The target was a bacterial hydrogenase maturation protease.

Target sequence: MARVLIVGYGNPLRGDDALGWHAAQQLSENIRRQDVEILTCHQLTPELAERLSRSERVIFIDAACVGVPGEVSQQRVSPAVSAAVDFTHHFDVPALLACTQILYGVCPQAVLCSVAAESFELTESLSPAVEAAVPELLERVYRLLE

Starting minibinder sequence: SNAEENKAVKFLIKKAVEYIMKIKKKGGDSEEFRRAARALLDRILREFAGNPEIQEYAKKEIAKLLQ

This is the structural model for those sequences.
Amino acid sequence: MARVLIVGYGNPLRGDDALGWHAAQQLSENIRRQDVEILTCHQLTPELAERLSRSERVIFIDAACVGVPGEVSQQRVSPAVSAAVDFTHHFDVPALLACTQILYGVCPQAVLCSVAAESFELTESLSPAVEAAVPELLERVYRLLE
Amino acid sequence: SNAEENKAVKFLIKKAVEYIMKIKKKGGDSEEFRRAARALLDRILREFAGNPEIQEYAKKEIAKLLQ
């Protein structure tokens, strides 16, 4: 039974937005722990709520739209809703956690690990600044798993 | 503002209802579906006990879902 869930998400056709998706794929090639499950998806949807409800802890990985390109960050996230979610018609991490809470009555401990993006152009490649940040991002995720 | 916050909460409720509707589409009007819908309403009424607008919205949407 997996006690820790890792969710890497983003659109792999939109440049640096693929960071979370690629990081999760790389983690899945290297982690062989029964207490860790790794998911990749293009975006966060309510369908993830059931899986989140069965986890003690979740680590989300994505690209951030603010900050110095290549900057790695890590923050605890709590359930919340904001007007910004309405504009995009897609969930962010706080909204997915809130959705999990109203659907299942529980909420895992959540951390969001991000790399600040340089570009979201229509391309399958990460920018050099973001690609160079991947080792530091993965090191932070490994530390969270210790 | 309260109006903006309520819009965001209604969006969350709408997405939760859409998810439960997928349960109905896969398994029909089952006890699993009805249990999920009633539990959702109960949690919303508790979480938003001081917000009549949200409570009325949730009651309306979940009544539609159960019909």

All structures and effects on binding described here are computed predictions, presumably reasonable but never measured.

## Design 1

Phe11 to Arg replaced a ring on the binder's first helix that lay against target Val85, His89 and Phe91. Placed in the starting design, the first incumbent, it shifted predicted binding very unfavorably. No reliable complex emerged, suggesting that this largely nonpolar patch accommodated a ring better than a charge.

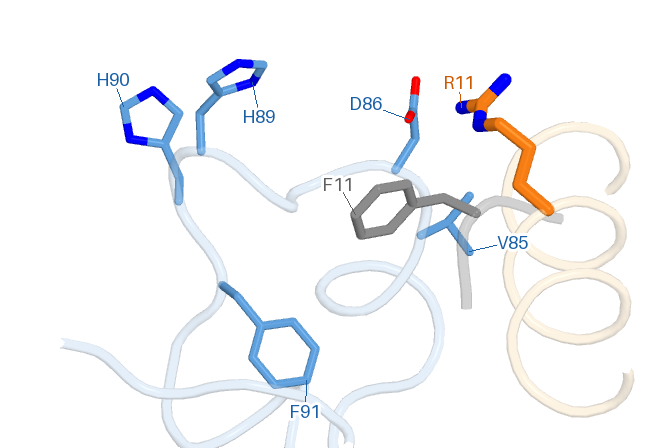
Phe11 to Arg near target Val85, His89 and Phe91, with the old side chain gray, the new one orange and target residues blue. These views use one predicted model apiece and draw its polar contacts as dashes; the text goes by what most predictions agree on, which may be fewer bonds.

## Design 2

Lys15 to Gln and Lys22 to Arg altered first-helix residues that respectively touched target Phe91 and formed a salt bridge with target Glu47. The pair was predicted to be beneficial and was carried forward. Both interactions persisted. Removing a charge beside the aromatic ring may have helped, as may arginine's broader charged group, but neither mutation was tested alone.

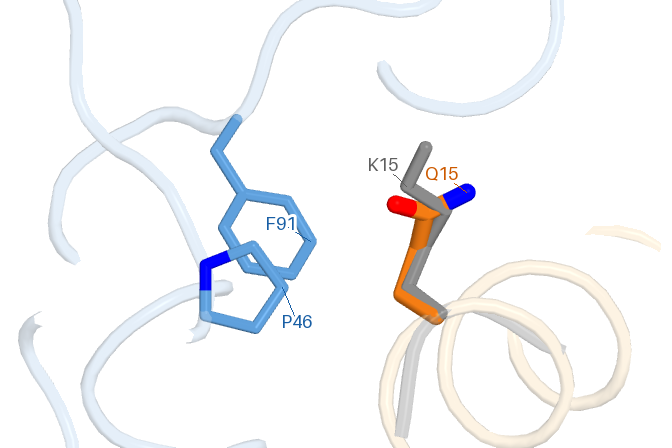
Lys15 to Gln beside target Pro46 and Phe91.

## Design 3

Ile23 to Lys changed a first-helix residue with no consistent target contact. Predicted affinity exceeded the incumbent's, and the mutation was kept. Lys23 only grazed target Tyr104, so the contacts did not explain the gain.

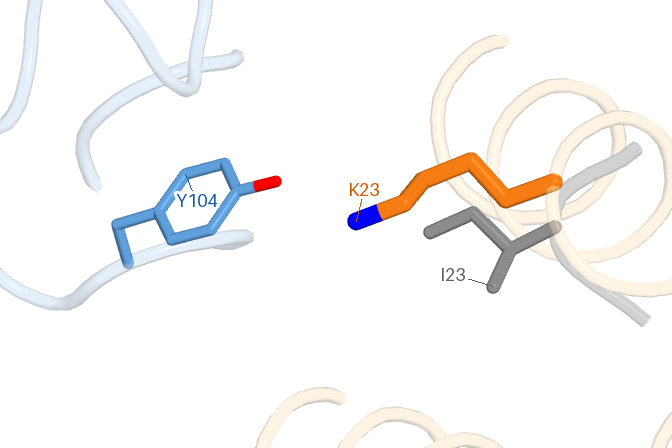
Ile23 to Lys beside target Tyr104.

## Design 4

Ala8 to Met and Leu12 to Trp enlarged two first-helix residues. Ala8 had touched target Val81 and Ser82, while Leu12 sat among target Val81, Phe91, Ala98, Cys99 and Ile102. Together they weakened predicted binding sharply and were discarded. The binder could not be placed with confidence, perhaps because this closely fitted surface lacked room for the added bulk.

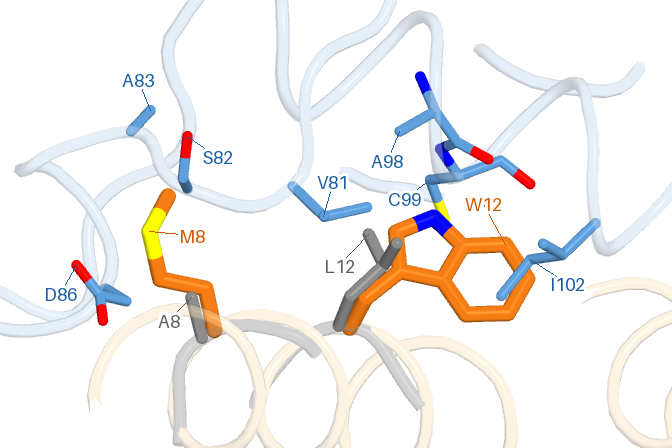
Leu12 to Trp and Ala8 to Met, overlaid on the earlier pose, near target Val81, Ser82, Ala98 and Ile102.

## Design 5

Ala16 to Leu enlarged a first-helix contact with target Leu103, and Arg22 to Met removed the charge paired with target Glu47. The computed verdict was strongly detrimental, and the incumbent stood. No dependable binding mode remained; crowding at position 16 and loss of the salt bridge were both plausible causes.

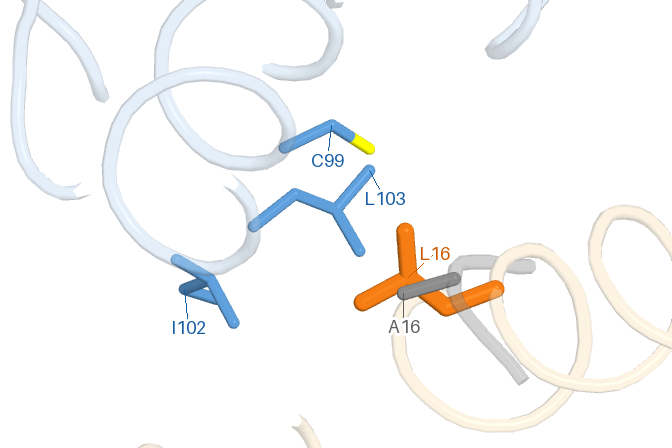
Ala16 to Leu near target Cys99, Ile102 and Leu103.

## Design 6

Glu5 to Gln, Phe11 to Met, Leu12 to Ala and Lys23 to Met all lay in the first helix. Glu5 had no regular partner, and Lys23 grazed target Tyr104. Phe11 met target Asp86, His89 and Phe91, and Leu12 occupied the hydrophobic patch around target Ala98. Predicted affinity trailed the incumbent's by far. The binder had no well-defined placement, possibly because it had lost nonpolar surface at positions 11 and 12.

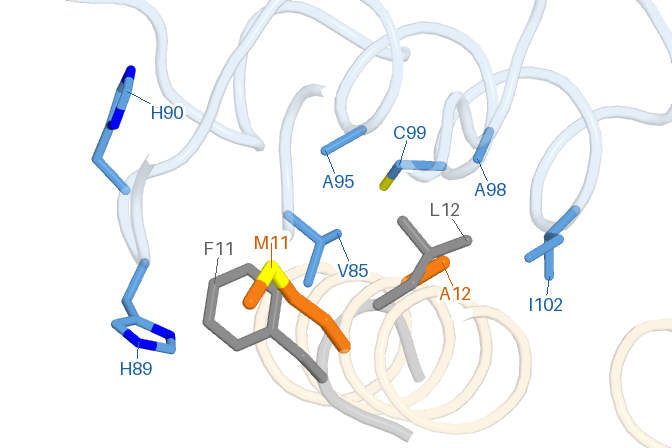
Leu12 to Ala and Phe11 to Met near target His89, Ala98 and Ile102.

## Design 7

Ala16 to Val and Ile20 to Leu altered first-helix contacts with target Leu103. On the second helix, Ala36 to Arg replaced an unengaged residue, and Leu40 to Ala shortened one touching target Ile102 and Leu103. The set shifted predicted binding favorably and became the incumbent.

Val16 now reached target Cys99 and Ile102 as well as Leu103, while Leu20 retained Leu103 and Ala40 retained Ile102. Binder Arg36 hydrogen-bonded to the target's Leu103 backbone and rested against Tyr104, and binder Leu12 gained target Ala95. Fuller hydrophobic packing may have contributed, although no single mutation could be credited.

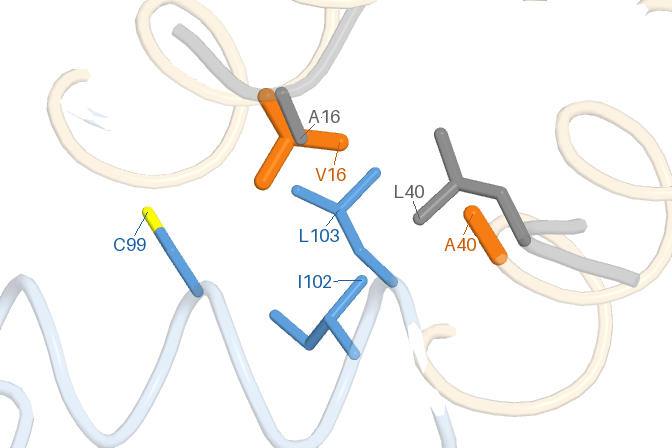
Ala16 to Val and Leu40 to Ala around target Cys99, Ile102 and Leu103.

## Design 8

Gln15 to Asn, Arg36 to Met, Ala40 to Phe and Arg43 to Glu came together. Gln15 had touched target Phe91, Arg36 target Leu103 and Tyr104, and Ala40 target Ile102. Arg43, on the second helix, had hydrogen-bonded to the target backbone at Ile102 and Leu103. The combination was predicted to be highly detrimental.

The binder moved, those backbone bonds disappeared, and its Leu12 left target Val81, Ala98 and Cys99 for Phe91. Glutamate cannot donate hydrogen bonds to carbonyls, and the bulky Phe40 may have encouraged the displacement.

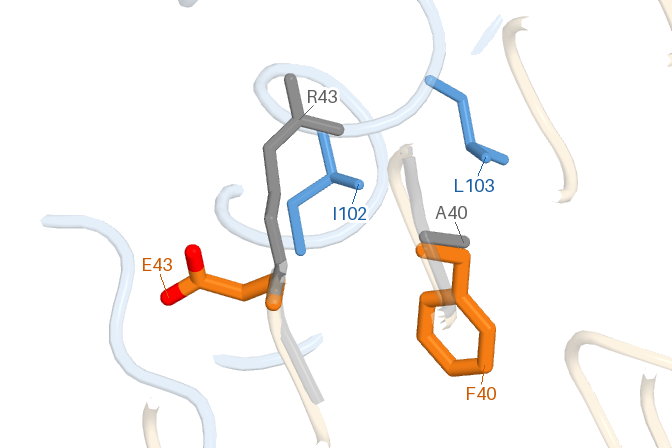
Arg43 to Glu and Ala40 to Phe near target Ile102 and Leu103, with the old binder overlaid on the new pose.

## Design 9

Arg22 to Leu and Arg43 to Val replaced the partners of target Glu47 and of the target's Ile102 and Leu103 backbone. Expected affinity fell far below the incumbent's. Leu22 scarcely reached Glu47, and Val43 kept only nonpolar contact with Ile102, so loss of either polar attachment could have been responsible.

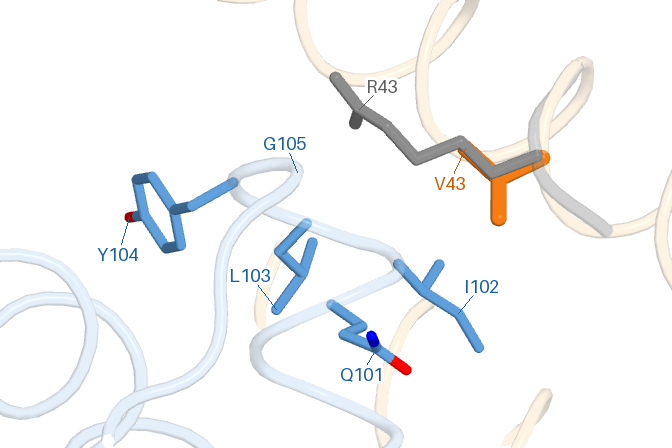
Arg43 to Val beside target Ile102, Leu103 and Gly105.

## Design 10

Ala8 to Arg, Gln15 to Leu, Val16 to Phe and Arg43 to Thr changed residues contacting, respectively, target Val81, Phe91, the patch around Cys99, and the backbone at Ile102 and Leu103. In the incumbent, they greatly impaired modelled binding. No convincing complex formed. Large side chains at positions 8 and 16 may have held the first helix away, compounding the loss of Arg43.

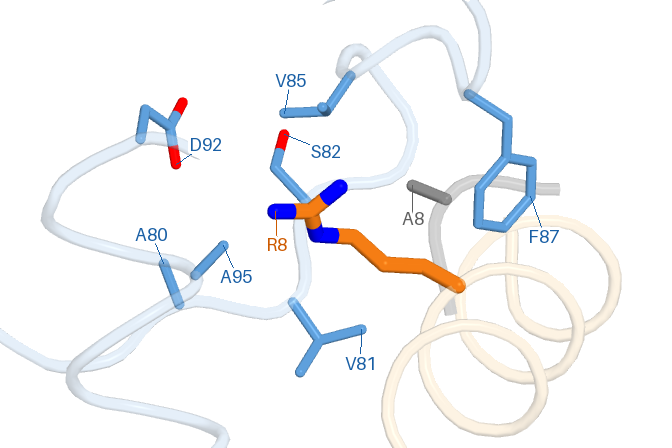
Ala8 to Arg near target Val81, Ser82, Val85 and Ala95.

## Design 11

Glu4 to Lys reversed a charge near the binder's N terminus, where it had brushed target Ala83. The predicted effect was inconsequential, and the mutation was not kept. Lys4 only skimmed target Ala83 and Phe87, consistent with a peripheral position. A new salt bridge between binder Lys23 and target Glu50 brought no evident benefit.

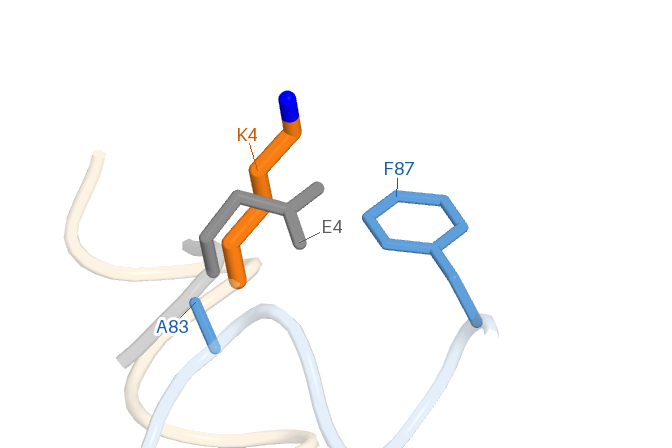
Glu4 to Lys near target Ala83 and Phe87.

## Design 12

Lys7 to Glu changed a first-helix residue that grazed target His89. Ala39 to Tyr, Ala40 to Asn and Ile44 to Met changed second-helix contacts with target Ile102, the first of them faint. Computed affinity lagged far behind the incumbent's. Asn40 bonded to the target's Leu103 backbone, but binder Arg36 lost its hold there and on Tyr104, and Tyr39 found no lasting partner. A polar residue at position 40 may have suited these hydrophobic surroundings poorly.

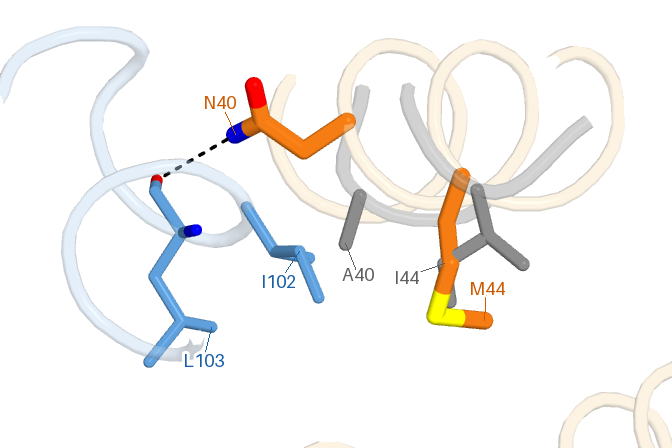
Ala40 to Asn and Ile44 to Met beside target Ile102 and Leu103.

## Design 13

Ala8 to Met enlarged a contact with target Val81, while Ala39 to Val, Arg43 to Lys and Ile44 to Trp altered residues around target Ile102. They moved predicted binding steeply downward. Met8 lay against target Ser82 and Ala83 instead, and Lys43 bonded to the target backbone at Gln101 rather than Ile102 and Leu103. Positive charge alone may not have substituted for arginine, though the added bulk elsewhere confounded the comparison.

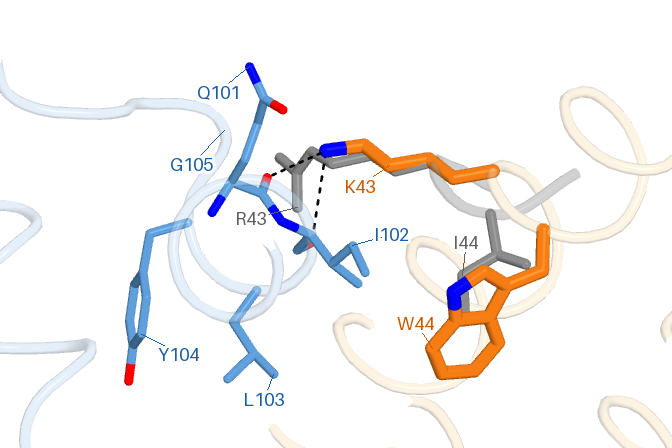
Arg43 to Lys and Ile44 to Trp near target Gln101, Ile102 and Leu103.

## Design 14

This design combined Phe11 to Tyr, Tyr19 to Phe, Arg36 to Lys and Ile44 to Glu. In the incumbent, Phe11 touched target His90, Arg36 target Leu103 and Tyr104, and Ile44 target Ile102. First-helix Tyr19 lay against target Pro46, Glu47 and Leu103 and hydrogen-bonded to Tyr104. The prediction was strongly unfavorable.

Although Tyr11 gained contacts, Phe19 lost the hydrogen bond, Lys36 disengaged and Leu12 lost much of its packing. The missing hydroxyl and the charge placed against target Ile102 were both likely liabilities.

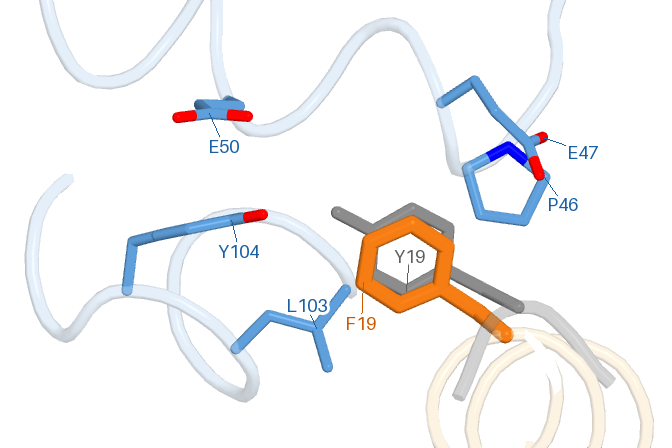
Tyr19 to Phe among target Pro46, Glu47, Leu103 and Tyr104.

## Design 15

Val16 to Ala, Leu20 to Met, Arg36 to Glu and Arg43 to Leu all changed neighbors of target Leu103, whose backbone both arginines had bound. Predicted affinity trailed the incumbent's. Ala16 lost target Cys99 and Ile102, Glu36 made no stable contact, and the backbone bonds vanished. Leu43 still lay against target Ile102 and Gly105 and added Tyr104, which may have limited the damage.

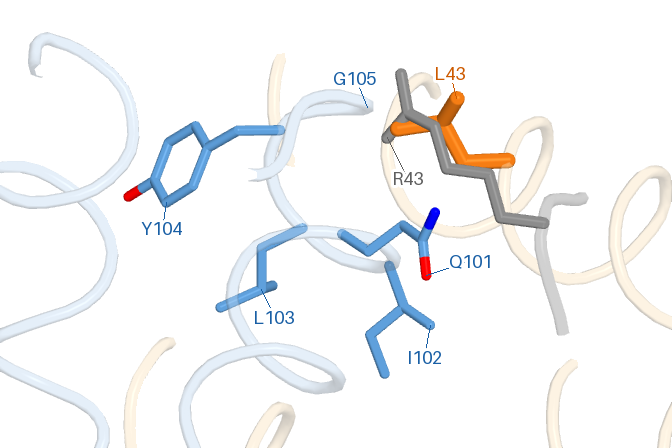
Arg43 to Leu beside target Ile102, Tyr104 and Gly105.

## Design 16

Ala39 to Leu enlarged a marginal contact with target Ile102, and Arg43 to Asp reversed the charge facing the adjacent target backbone. Introduced together, they severely reduced predicted binding. Leu39 had no steady partner, Asp43 hardly reached Ile102, and binder Arg36 also lost its backbone bond. A short acidic side chain was presumably a poor match for carbonyl oxygens.

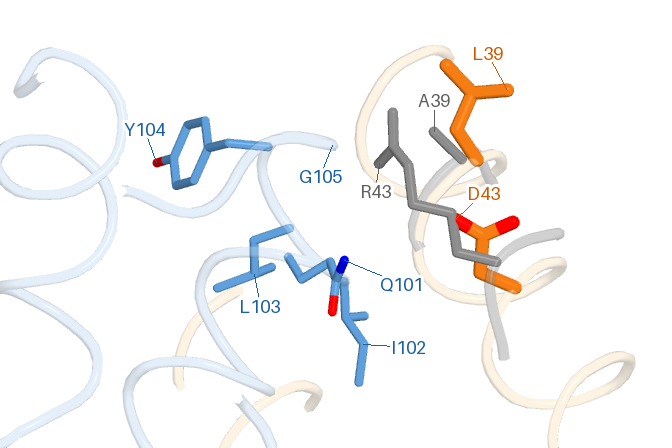
Arg43 to Asp and Ala39 to Leu near target Ile102, Leu103 and Gly105.

## Design 17

Leu12 to Val shortened the residue lying among target Val81, Ala95, Ala98, Cys99 and Ile102. The computed verdict was essentially neutral, and leucine stayed. Val12 kept Val81, Ala95 and Ala98 but lost the others, and binder Arg36 lost its backbone bond. A smaller branched hydrophobe apparently sufficed, perhaps because binder Val16 also covered target Cys99 and Ile102.

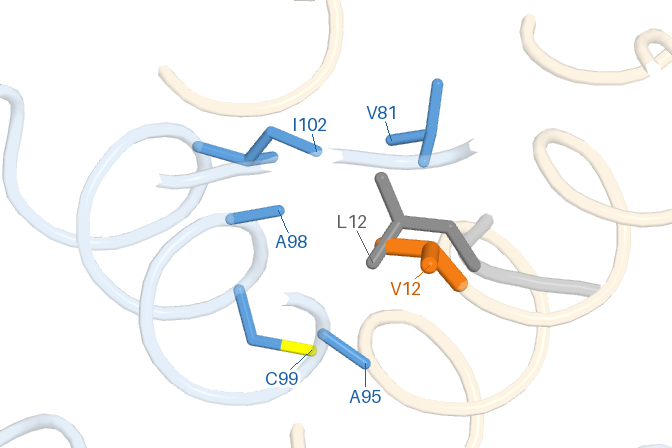
Leu12 to Val among target Val81, Ala95, Ala98, Cys99 and Ile102.

## Design 18

Val9 to Ala trimmed a first-helix contact with target Val81, and Arg36 to Met replaced a partner of target Tyr104 and the Leu103 backbone. Predicted affinity roughly equalled that of the incumbent, which was retained. Ala9 made only glancing contact, but binder Phe48 now reached Val81. Met36 lay against Leu103 and Tyr104, suggesting that nonpolar packing could stand in for the hydrogen bond.

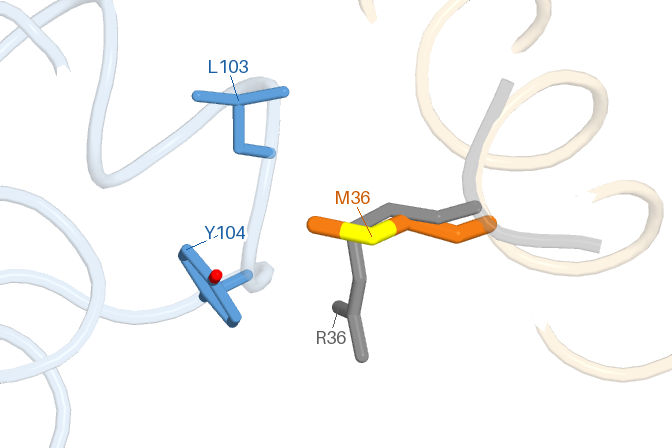
Arg36 to Met beside target Leu103 and Tyr104.

## Design 19

Phe11 to Tyr, Tyr19 to Phe, Arg43 to Phe and Ile44 to Arg changed the respective partners of target His90, Tyr104, the Ile102 and Leu103 backbone, and Ile102. They shifted predicted binding very unfavorably. Tyr11 bonded to the target's His90 backbone, but Phe19 and Phe43 offered only packing, and Arg44 lost contact. The forfeited hydrogen bonds probably contributed, although their effects were not isolated.

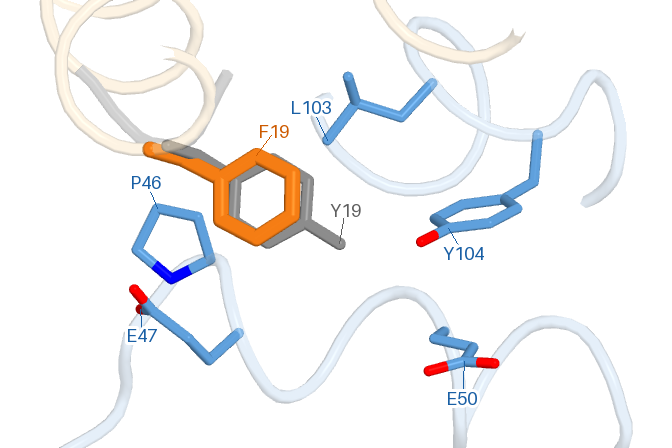
Tyr19 to Phe near target Pro46, Glu47, Glu50 and Tyr104.

## The final design and the target's preferences

Design 7 was the best overall and was predicted to bind far better than the start. It carried Lys15 to Gln, Ala16 to Val, Ile20 to Leu, Lys22 to Arg, Ile23 to Lys, Ala36 to Arg and Leu40 to Ala.

Final sequence: SNAEENKAVKFLIKQVVEYLMRKKKKGGDSEEFRRRARAALDRILREFAGNPEIQEYAKKEIAKLLQ

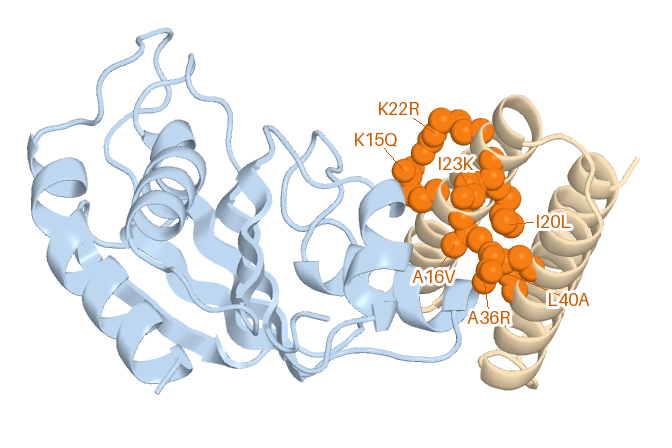
The final complex, with the target pale blue, the binder pale orange and side chains differing from the start as orange spheres.

The predictions favored modestly sized hydrophobic residues against the target surface running from Val81 to Leu103. On the binder, these were Ala8, Leu or Val at 12, Val16, Leu20, Ala40 and Ile44, flanked by aromatic Phe11 and neutral Gln15. They also favored polar attachments around this core: Tyr19 to target Tyr104, Arg22 to target Glu47, and Arg43 to the backbone at the end of the target helix bearing Ile102 and Leu103. Lysine was preferred to isoleucine at binder position 23, while positions 4, 9 and 36 tolerated some change.

The predictions disfavored arginine at 11 and designs that added much bulk at 8, 12, 16 or 40, cut Leu12 to alanine, charged position 44 or removed the Tyr19 hydroxyl. Most of these preferences were inferred from combined mutations. The most consistent concerned Arg43: every design that replaced it, even with lysine, was predicted to bind less well.